The starting design is a 68-residue minibinder, three helices preceded by a loop, that sits against the strands and loops of a RimJ/RimL family N-acetyltransferase from Crossiella. All structures and binding outcomes here are computed predictions, not measurements.

Target sequence: MSLPVLRTDRLVLRPLTAGDEERLVTAFAGEGLDGSPYTSVDLADPEALRALLTMNLVEQRTDGLGHCVFEVDGVAAGFGHLSAFRQFPPPFLSMGWAIGGGYRGKGLATEAVQALLQHAHDTVGAPAVWALIHPDNLPSKRVAERAGFVNVGWQEKLGQSVEVHVSLRPSRTQPRRLVRT

Starting binder sequence: FNFTPKDEVEMAKLKKLIKKNKEAYDEFVELVDEKLEIANKAPSGPEMIKMLNEGYREVRRKVLKKYL

Backbone model:
């Protein structure tokens, strides 16, 4: 199954569909919360963002994974994904996210990431979800920590140093809000 | 993540196996989950990633041996 519709207090996370590339260009017309973990995709550059989202639309998933849009009151505010983690093949996943500049500072990215983590761990059954975050991307590092990722160090990737963050599936009795490691 | 060429070959075999064999997939996930419960108690991030790497490799090899 593809990535389902997920609902939070303020967000609807829904699969990326045709036309979202233009809706998201509008949301990122200022500076976005973060860029891609490994690449220099400028999310405020409409052509670069459109190209990225066009590639994401071609990438179809049938395993509860894929790309999604974060909507606030029906308006596209950001996007994210759950994908197989190439460095640890199944069952481990990787996650990415971005929120448009007008939606920054309101906890929306954290809310979206928490919903994706819950889906990944509880529905997909992933034992671990990874996020690789550029060290200068302080807002994304803060989102990861608030959502429950643990910073486990860094690694060299394609000539760049990236921070390695992981979320481990919680034990059935442990509250999720305890993660401040 | 410093995978050797042998690790890469084994990971490719694992990926193919678990795509075709639900029992192998379910067992792999269960065994990895056991390793992750231990790793979740690691005293530091660097120790956690070390435990994850070693545990993943151990479980991968066990499942490949059992189902291939």
């Amino acid at each position: 199954m593809s990535l389902p519709v997920l609902r939070t207090d303020r967000l609807v996370l829904r699969p990326l569909t045709a036309g979202d590339e233009e809706r998201l260009v509008t949301a990122f017309a200022g500076e976005g919360l973060d860029g891609s973990p490994y690449t220099s995709v400028d999310l405020a550059d409409p052509e670069a963002l459109r190209a990225l989202l066009t590639m994401n639309l071609v990438e179809q998933r049938t395993d509860g994974l894929g790309h999604c849009v974060f909507e606030v009151d029906g308006v596209a505010a950001g996007f994210g994904h759950l994908s197989a983690f190439r460095q640890f093949p199944p069952p481990f996943l990787s996650m990415g996210w971005a929120i448009g500049g007008g939606y920054r500072g309101k906890g929306l990215a954290t809310e979206a990431v928490q919903a994706l983590l819950q889906h990944a761990h509880d529905t997909v059954g992933a034992p671990a979800v990874w996020a690789l975050i550029h060290p200068d991307n302080l807002p994304s590092k803060r989102v990861a920590e608030r959502a429950g990722f643990v910073n486990v160090g860094w690694q060299e990737k394609l000539g760049q140093s990236v921070e390695v963050h992981v979320s481990l599936r919680p034990s059935r009795t442990q509250p999720r809000r305890l993660v401040r490691t | 993540f410093n995978f050797t060429p042998k690790d890469e070959v084994e990971m490719a075999k694992l990926k193919k196996l678990i795509k075709k064999n639900k029992e192998a997939y379910d067992e792999f996930v269960e065994l990895v989950d056991e390793k992750l419960e231990i790793a979740n108690k690691a005293p530091s991030g660097p120790e956690m990633i070390k435990m994850l790497n070693e545990g993943y490799r151990e479980v991968r090899r066990k499942v490949l041996k059992k189902y291939l």

In the binder's opening loop, F1 nestles among target F85, Q87, F88, W130, Q155 and V164, and F3 leans on F88. Helix 1 touches target P90 through I18. Helix 2 lays V29, V32, L36 and N40 across target P91, F92, P127 and L168, while its D33 forms a salt bridge with R169. From helix 3, M48, I49 and L52 cover the target's strand residues W130, V150, V152 and L168, and Y56 meets F88, P89 and F92. Throughout, residues numbered above 68 belong to the target, and all others named belong to the binder.

## Step 1: F1→Y

F1→Y on this target: probable impairment relative to the start. The phenylalanine sits in a largely aromatic pocket that includes target F85, F88 and W130, whereas the tyrosine variant cannot be placed with confidence. Tyrosine adds only a hydroxyl, so the pocket may lack either room or a hydrogen-bond partner for it. The start remains the working design.

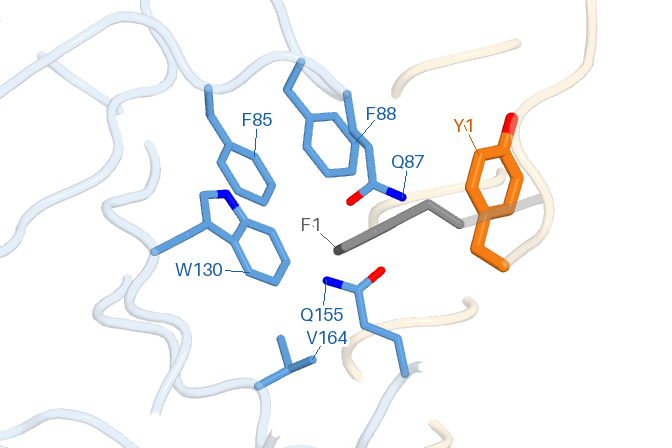
F1→Y among target F85, F88, W130 and Q155, with the old side chain gray, the new one orange and target residues blue. Throughout, dashed lines are the polar contacts of just the one model drawn; the text follows the consensus of the predictions, so the two can differ.

## Step 2: D33→H

With D33→H installed, the binder is predicted to prove inferior. Aspartate on helix 2 pairs with the positive charge of target R169, and with histidine no reliable binding arrangement emerges. Histidine carries no negative charge, which makes loss of the salt bridge the likely cause. D33 stays.

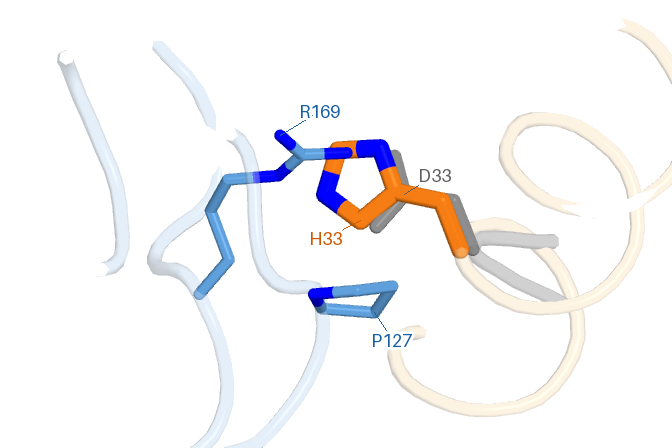
D33→H, overlaid on the earlier design's pose, beside target P127 and R169.

## Step 3: F28→Y/L36→W

For the F28→Y/L36→W variant, predicted affinity falls relative to the working design. On helix 2, F28 only grazes target P90 and P91, while L36 rests on P127. The variant's position on the target is uncertain. Tryptophan could be too bulky for the leucine's place, but this pair cannot separate that effect from the added hydroxyl at 28. Neither swap is kept.

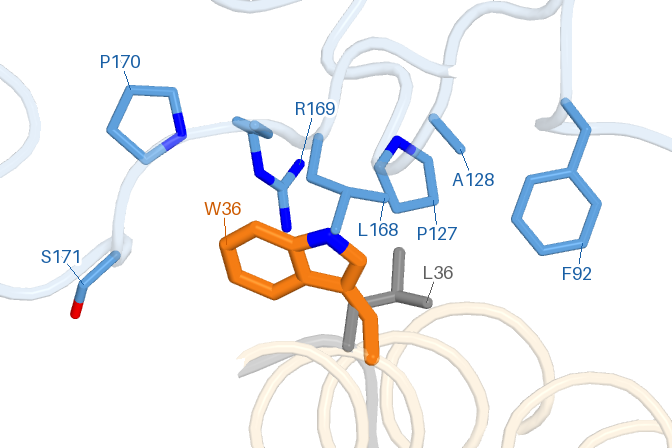
L36→W with target F92, P127, L168 and R169.

## Step 4: N40→F

N40→F against the target: a probable loss. The small, polar asparagine on helix 2 lies against target L168. A hydrophobic ring might seem a natural partner for leucine, yet the variant finds no convincing fit, perhaps because a rigid ring is hard to accommodate where the target's strand gives way to a loop. The swap is dropped.

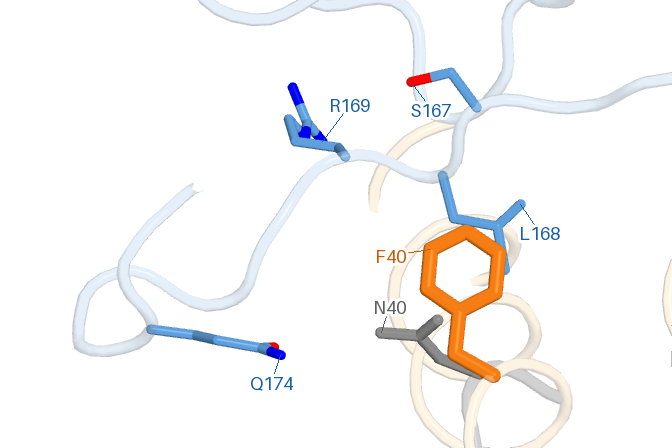
N40→F, overlaid on the earlier design's pose, near target S167, L168 and R169.

## Step 5: F1→Q/F28→P

With F1→Q/F28→P in place, the design is expected to be a far poorer binder. Glutamine removes the ring that fills the pocket by target F85 and W130. F28 has little contact to lose at P90 and P91, but proline lacks a backbone NH and may distort helix 2. Either change could explain why the complex is no longer well defined, and both are discarded.

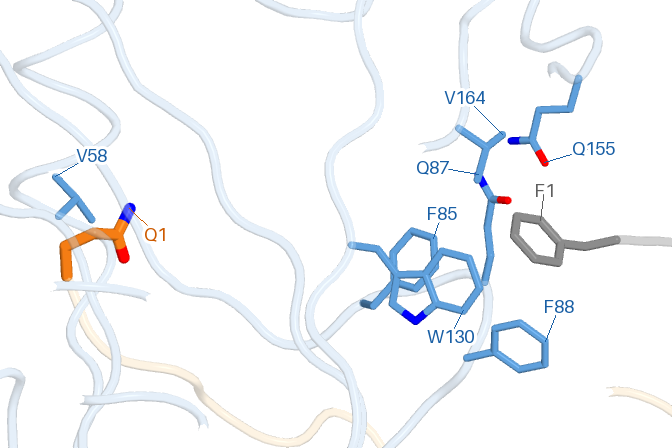
F1→Q, overlaid on the earlier design's pose, among target F85, F88, W130 and V164.

## Step 6: I49→W/L52→A

For I49→W/L52→A, computed affinity drops below that of the working design. Both helix 3 residues originally touch target W130, with I49 also reaching V152 and L52 reaching L168. The variant has no dependable placement. Enlarging one side chain while shrinking its neighbor plausibly spoils the match to the strands, though their shares of the loss are unknown. The pair is set aside.

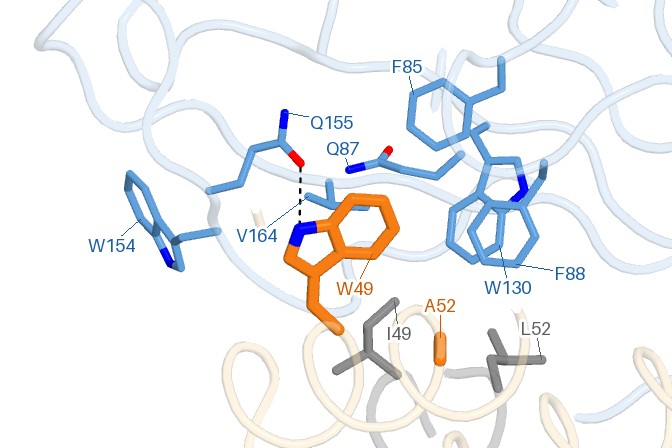
I49→W/L52→A with target F88, W130, W154 and Q155.

## Step 7: V32→F

V32→F on the target: probable improvement. Phenylalanine keeps the valine's partners, target F92 and P127, and one turn along helix 2, L36 gains contact with R169. Aromatic rings pack well against both proline and other rings, so the larger side chain probably fills this patch more completely. The working design now carries F32.

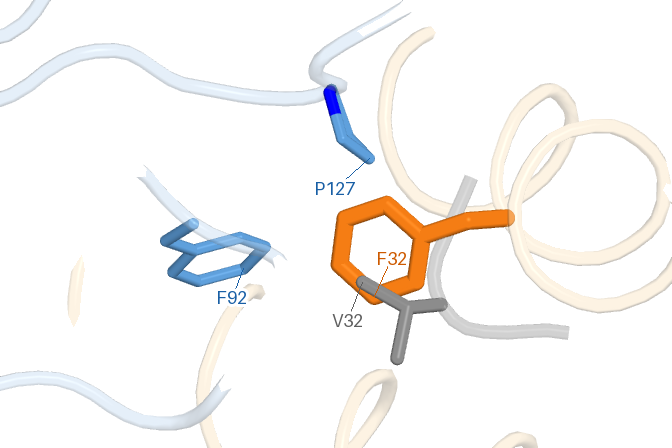
V32→F beside target F92 and P127.

## Step 8: N40→K

With N40→K installed, the binder is predicted to prove superior. Lysine preserves the contact with target L168 and adds a hydrogen bond to the backbone of R169. Its flexible carbon chain can lie along the leucine while its amine reaches a carbonyl, a combination that phenylalanine could not offer in step 4. K40 is carried forward.

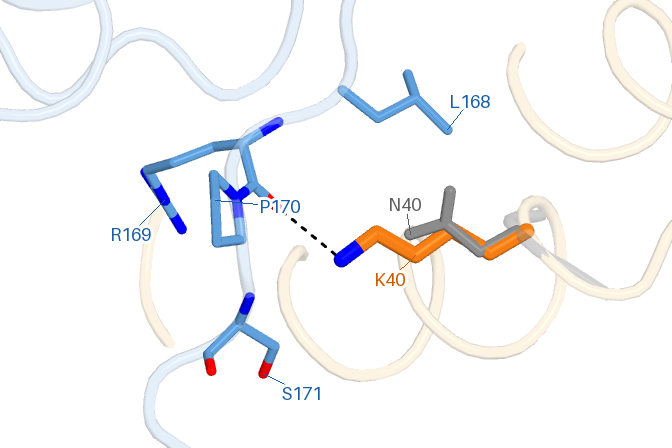
N40→K with target L168, R169, P170 and S171.

## Step 9: F28→W

For the F28→W variant, modelled affinity declines. In the working design, F28 rests on target P91. Tryptophan keeps that contact, reaches P89 and hydrogen-bonds to the P90 backbone, while binder K15, V29 and M48 gain packing. However, Y56 loses its own bond to the P90 backbone, Y25 loses one to the V124 backbone, and F3 leaves P89. The larger ring seems to displace more useful interactions than it supplies, so F28 stays.

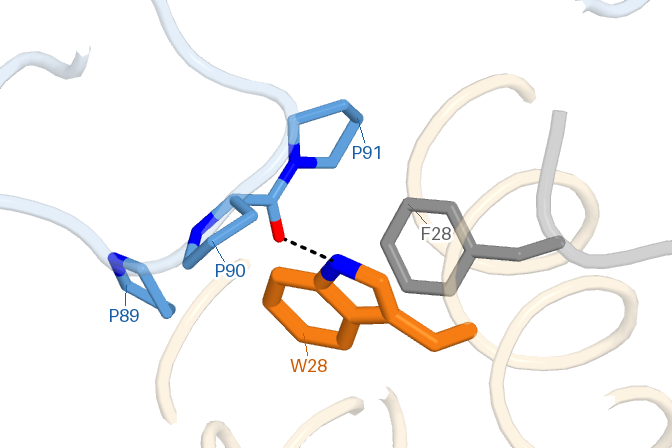
F28→W against target P89, P90 and P91.

## Step 10: D33→E/P46→Q

D33→E/P46→Q on the target: a likely setback. Glutamate retains the salt bridge to target R169 and adds one to R172, while position 46 on helix 3 only skims V152 before and after. Elsewhere, packing is both gained and lost, and Y25 gives up its bond to the V124 backbone. An exposed salt bridge may be worth little, but the contacts do not identify the cause. Neither swap is retained.

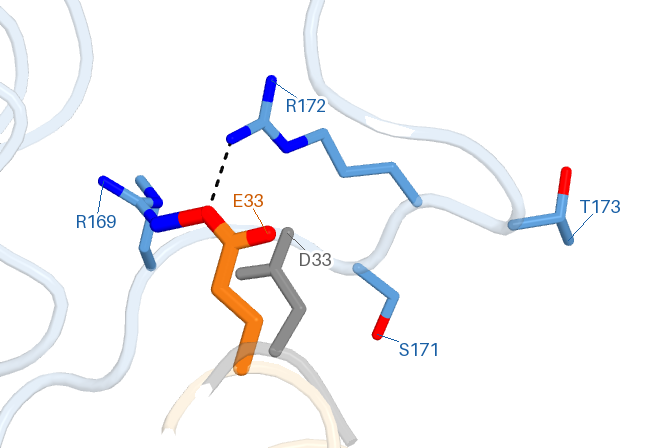
D33→E with target R169, S171, R172 and T173.

## Step 11: L36→W

With L36→W alone, the binder is predicted to be far inferior. Leucine now fits against target P127, L168 and R169, and tryptophan leaves the binder without a credible docking position. Together with step 3, this suggests that helix 2 runs too close to the target here to admit so large a ring. The working design is unchanged.

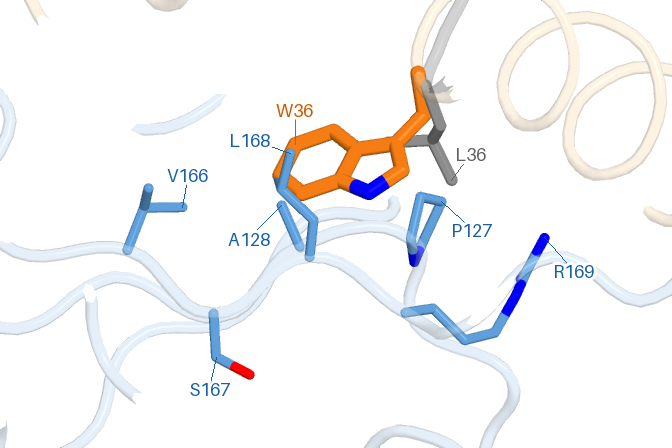
L36→W, overlaid on the earlier design's pose, among target P127, A128, L168 and R169.

## Step 12: F3→V/L14→K

For F3→V/L14→K, expected affinity falls steeply. Loop residue F3 lies on target P89, whereas valine merely brushes R86. On helix 1, L14 has a faint contact with P90 that lysine does not sustain. Y56 also loses its bond to the P90 backbone, although D33 gains a salt bridge to R172. A looser hold on the target's proline-rich loop may be responsible, through either swap or both. Both are dropped.

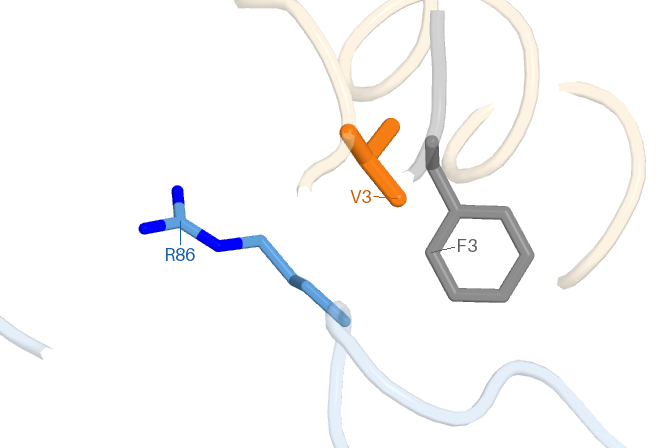
F3→V near target R86, with the old binder overlaid on the new pose.

## Step 13: M48→W

M48→W on the target: probable severe impairment. In the working design, this helix 3 methionine lies against target L168, and the tryptophan variant yields no trustworthy complex. Methionine can bend to follow the strand surface, while a broad, rigid ring probably holds the helix away. M48 stays.

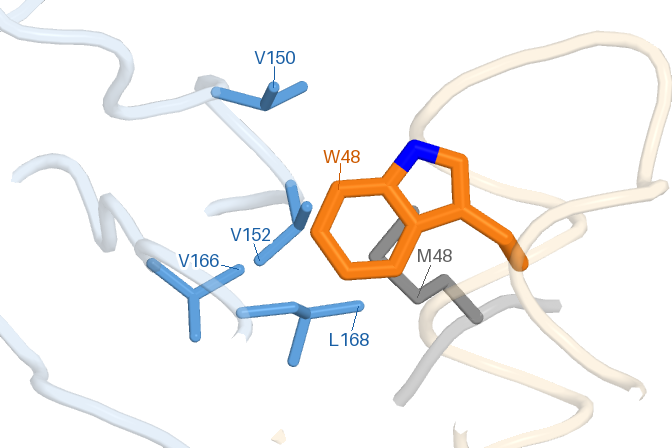
M48→W with target V150, V152, V166 and L168.

## Step 14: L36→A/I49→M

With L36→A/I49→M installed, the design is predicted to be a stronger binder. Alanine keeps target L168 but gives up P127 and R169, and methionine adds W130 to the isoleucine's contact with V152. M48 picks up V150 and Y56 bonds to the P89 backbone, while the F3–P89, Y25–V124 and L52–W130 interactions lapse. Less bulk at 36 and more flexibility at 49 may let the helices settle better, though neither is tested alone. Both join the working design.

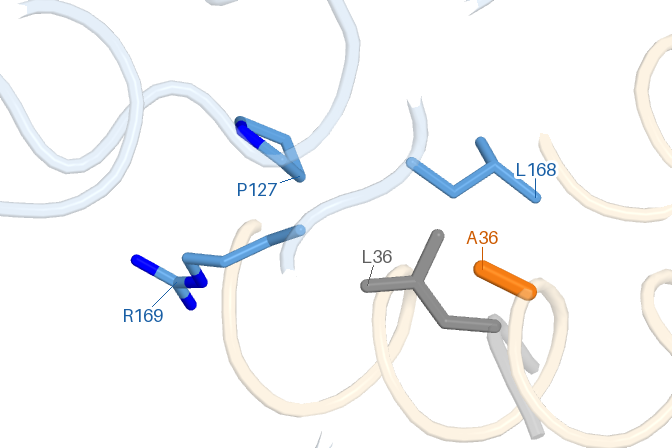
L36→A beside target P127, L168 and R169.

## Step 15: L14→A/N53→M

For the L14→A/N53→M variant, predicted affinity rises. Alanine sheds the marginal contact between position 14 and target P90. On helix 3, methionine settles onto target F88, which asparagine hardly reaches. The F1 backbone also gains a hydrogen bond to Q155, and V29 meets P91. Nonpolar cover for F88 is a plausible explanation, but the credit belongs to the pair, and both are kept.

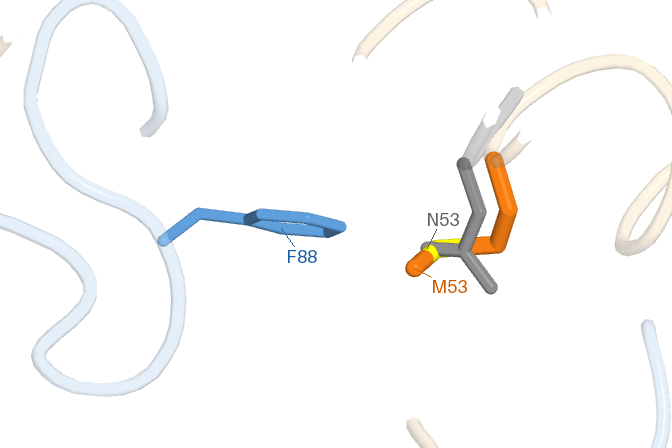
N53→M beside target F88.

## Step 16: Y25→P/E37→H

Y25→P/E37→H against the target: probably a large loss. Proline abandons the tyrosine's contact with target P91 and may disturb helix 2. Glutamate both touches and hydrogen-bonds to target S171, while histidine only grazes it. Farther away, F1 trades Q155 for V164, I18 leaves P90, and F28 gains F92, which suggests a shift across the interface. Neither swap is carried forward.

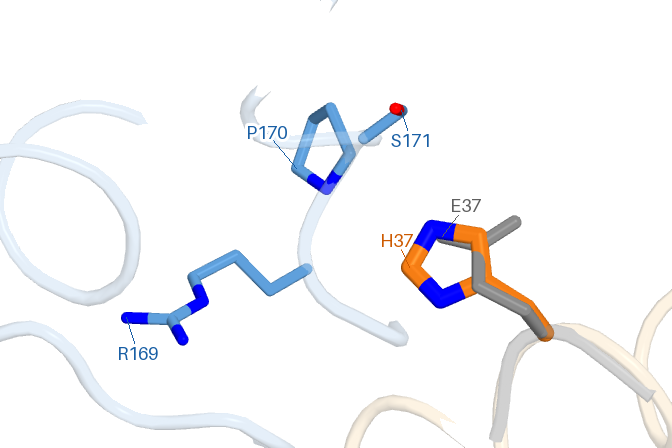
E37→H with target R169, P170 and S171.

## Step 17: P46→E

With P46→E installed, the binder is expected to prove about equivalent. Proline and glutamate alike make only glancing contact with target V152, so this spot early in helix 3 seems to contribute little to the interface. The working design keeps P46.

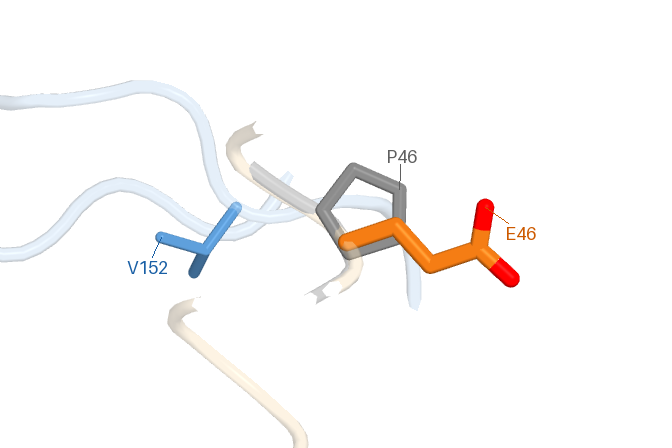
P46→E near target V152.

## The best design and what the target favors

The best design is the one from step 15, carrying L14→A/V32→F/L36→A/N40→K/I49→M/N53→M. It is predicted to bind far better than the start, and its interface is modelled with confidence.

Final binder sequence: FNFTPKDEVEMAKAKKLIKKNKEAYDEFVELFDEKAEIAKKAPSGPEMMKMLMEGYREVRRKVLKKYL

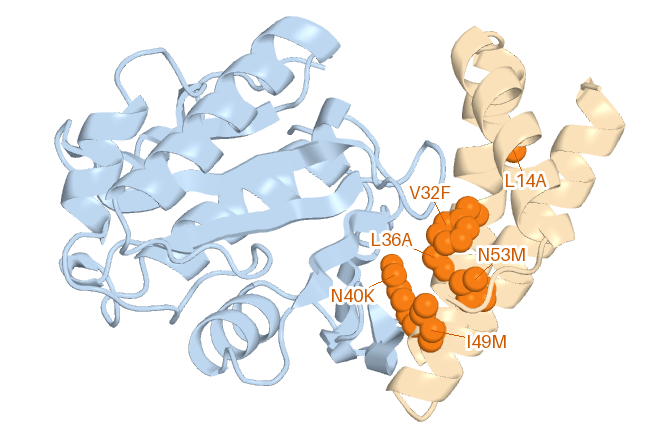
The whole final complex, with the target pale blue, the binder pale orange and side chains that differ from the start as orange spheres.

The predictions favor a mostly hydrophobic face with aromatic rings in particular places. Phenylalanine suits binder position 1, in the pocket by target F85, F88 and W130, and position 32, against F92 and P127. Binder F3, Y25, F28 and Y56 line the target loop from F88 to F92. Helix 3 does best with flexible nonpolar side chains: M48, M49 and L52 over the strands, and M53 on F88. Position 36 appears to prefer a small residue, although the support for A36, M49 and M53 comes from paired swaps.

Along the target's R169–S171 loop, the predictions favor polar partners: D33 for the salt bridge, E37 for S171, and K40 for the R169 backbone. They argue against tryptophan at 28, 36 or 48, phenylalanine at 40, histidine at 33 and even an added hydroxyl at 1. Proline in helix 2 is also suspect, though it appears only in pairs. A new contact is best judged alongside whatever the rest of the interface gives up.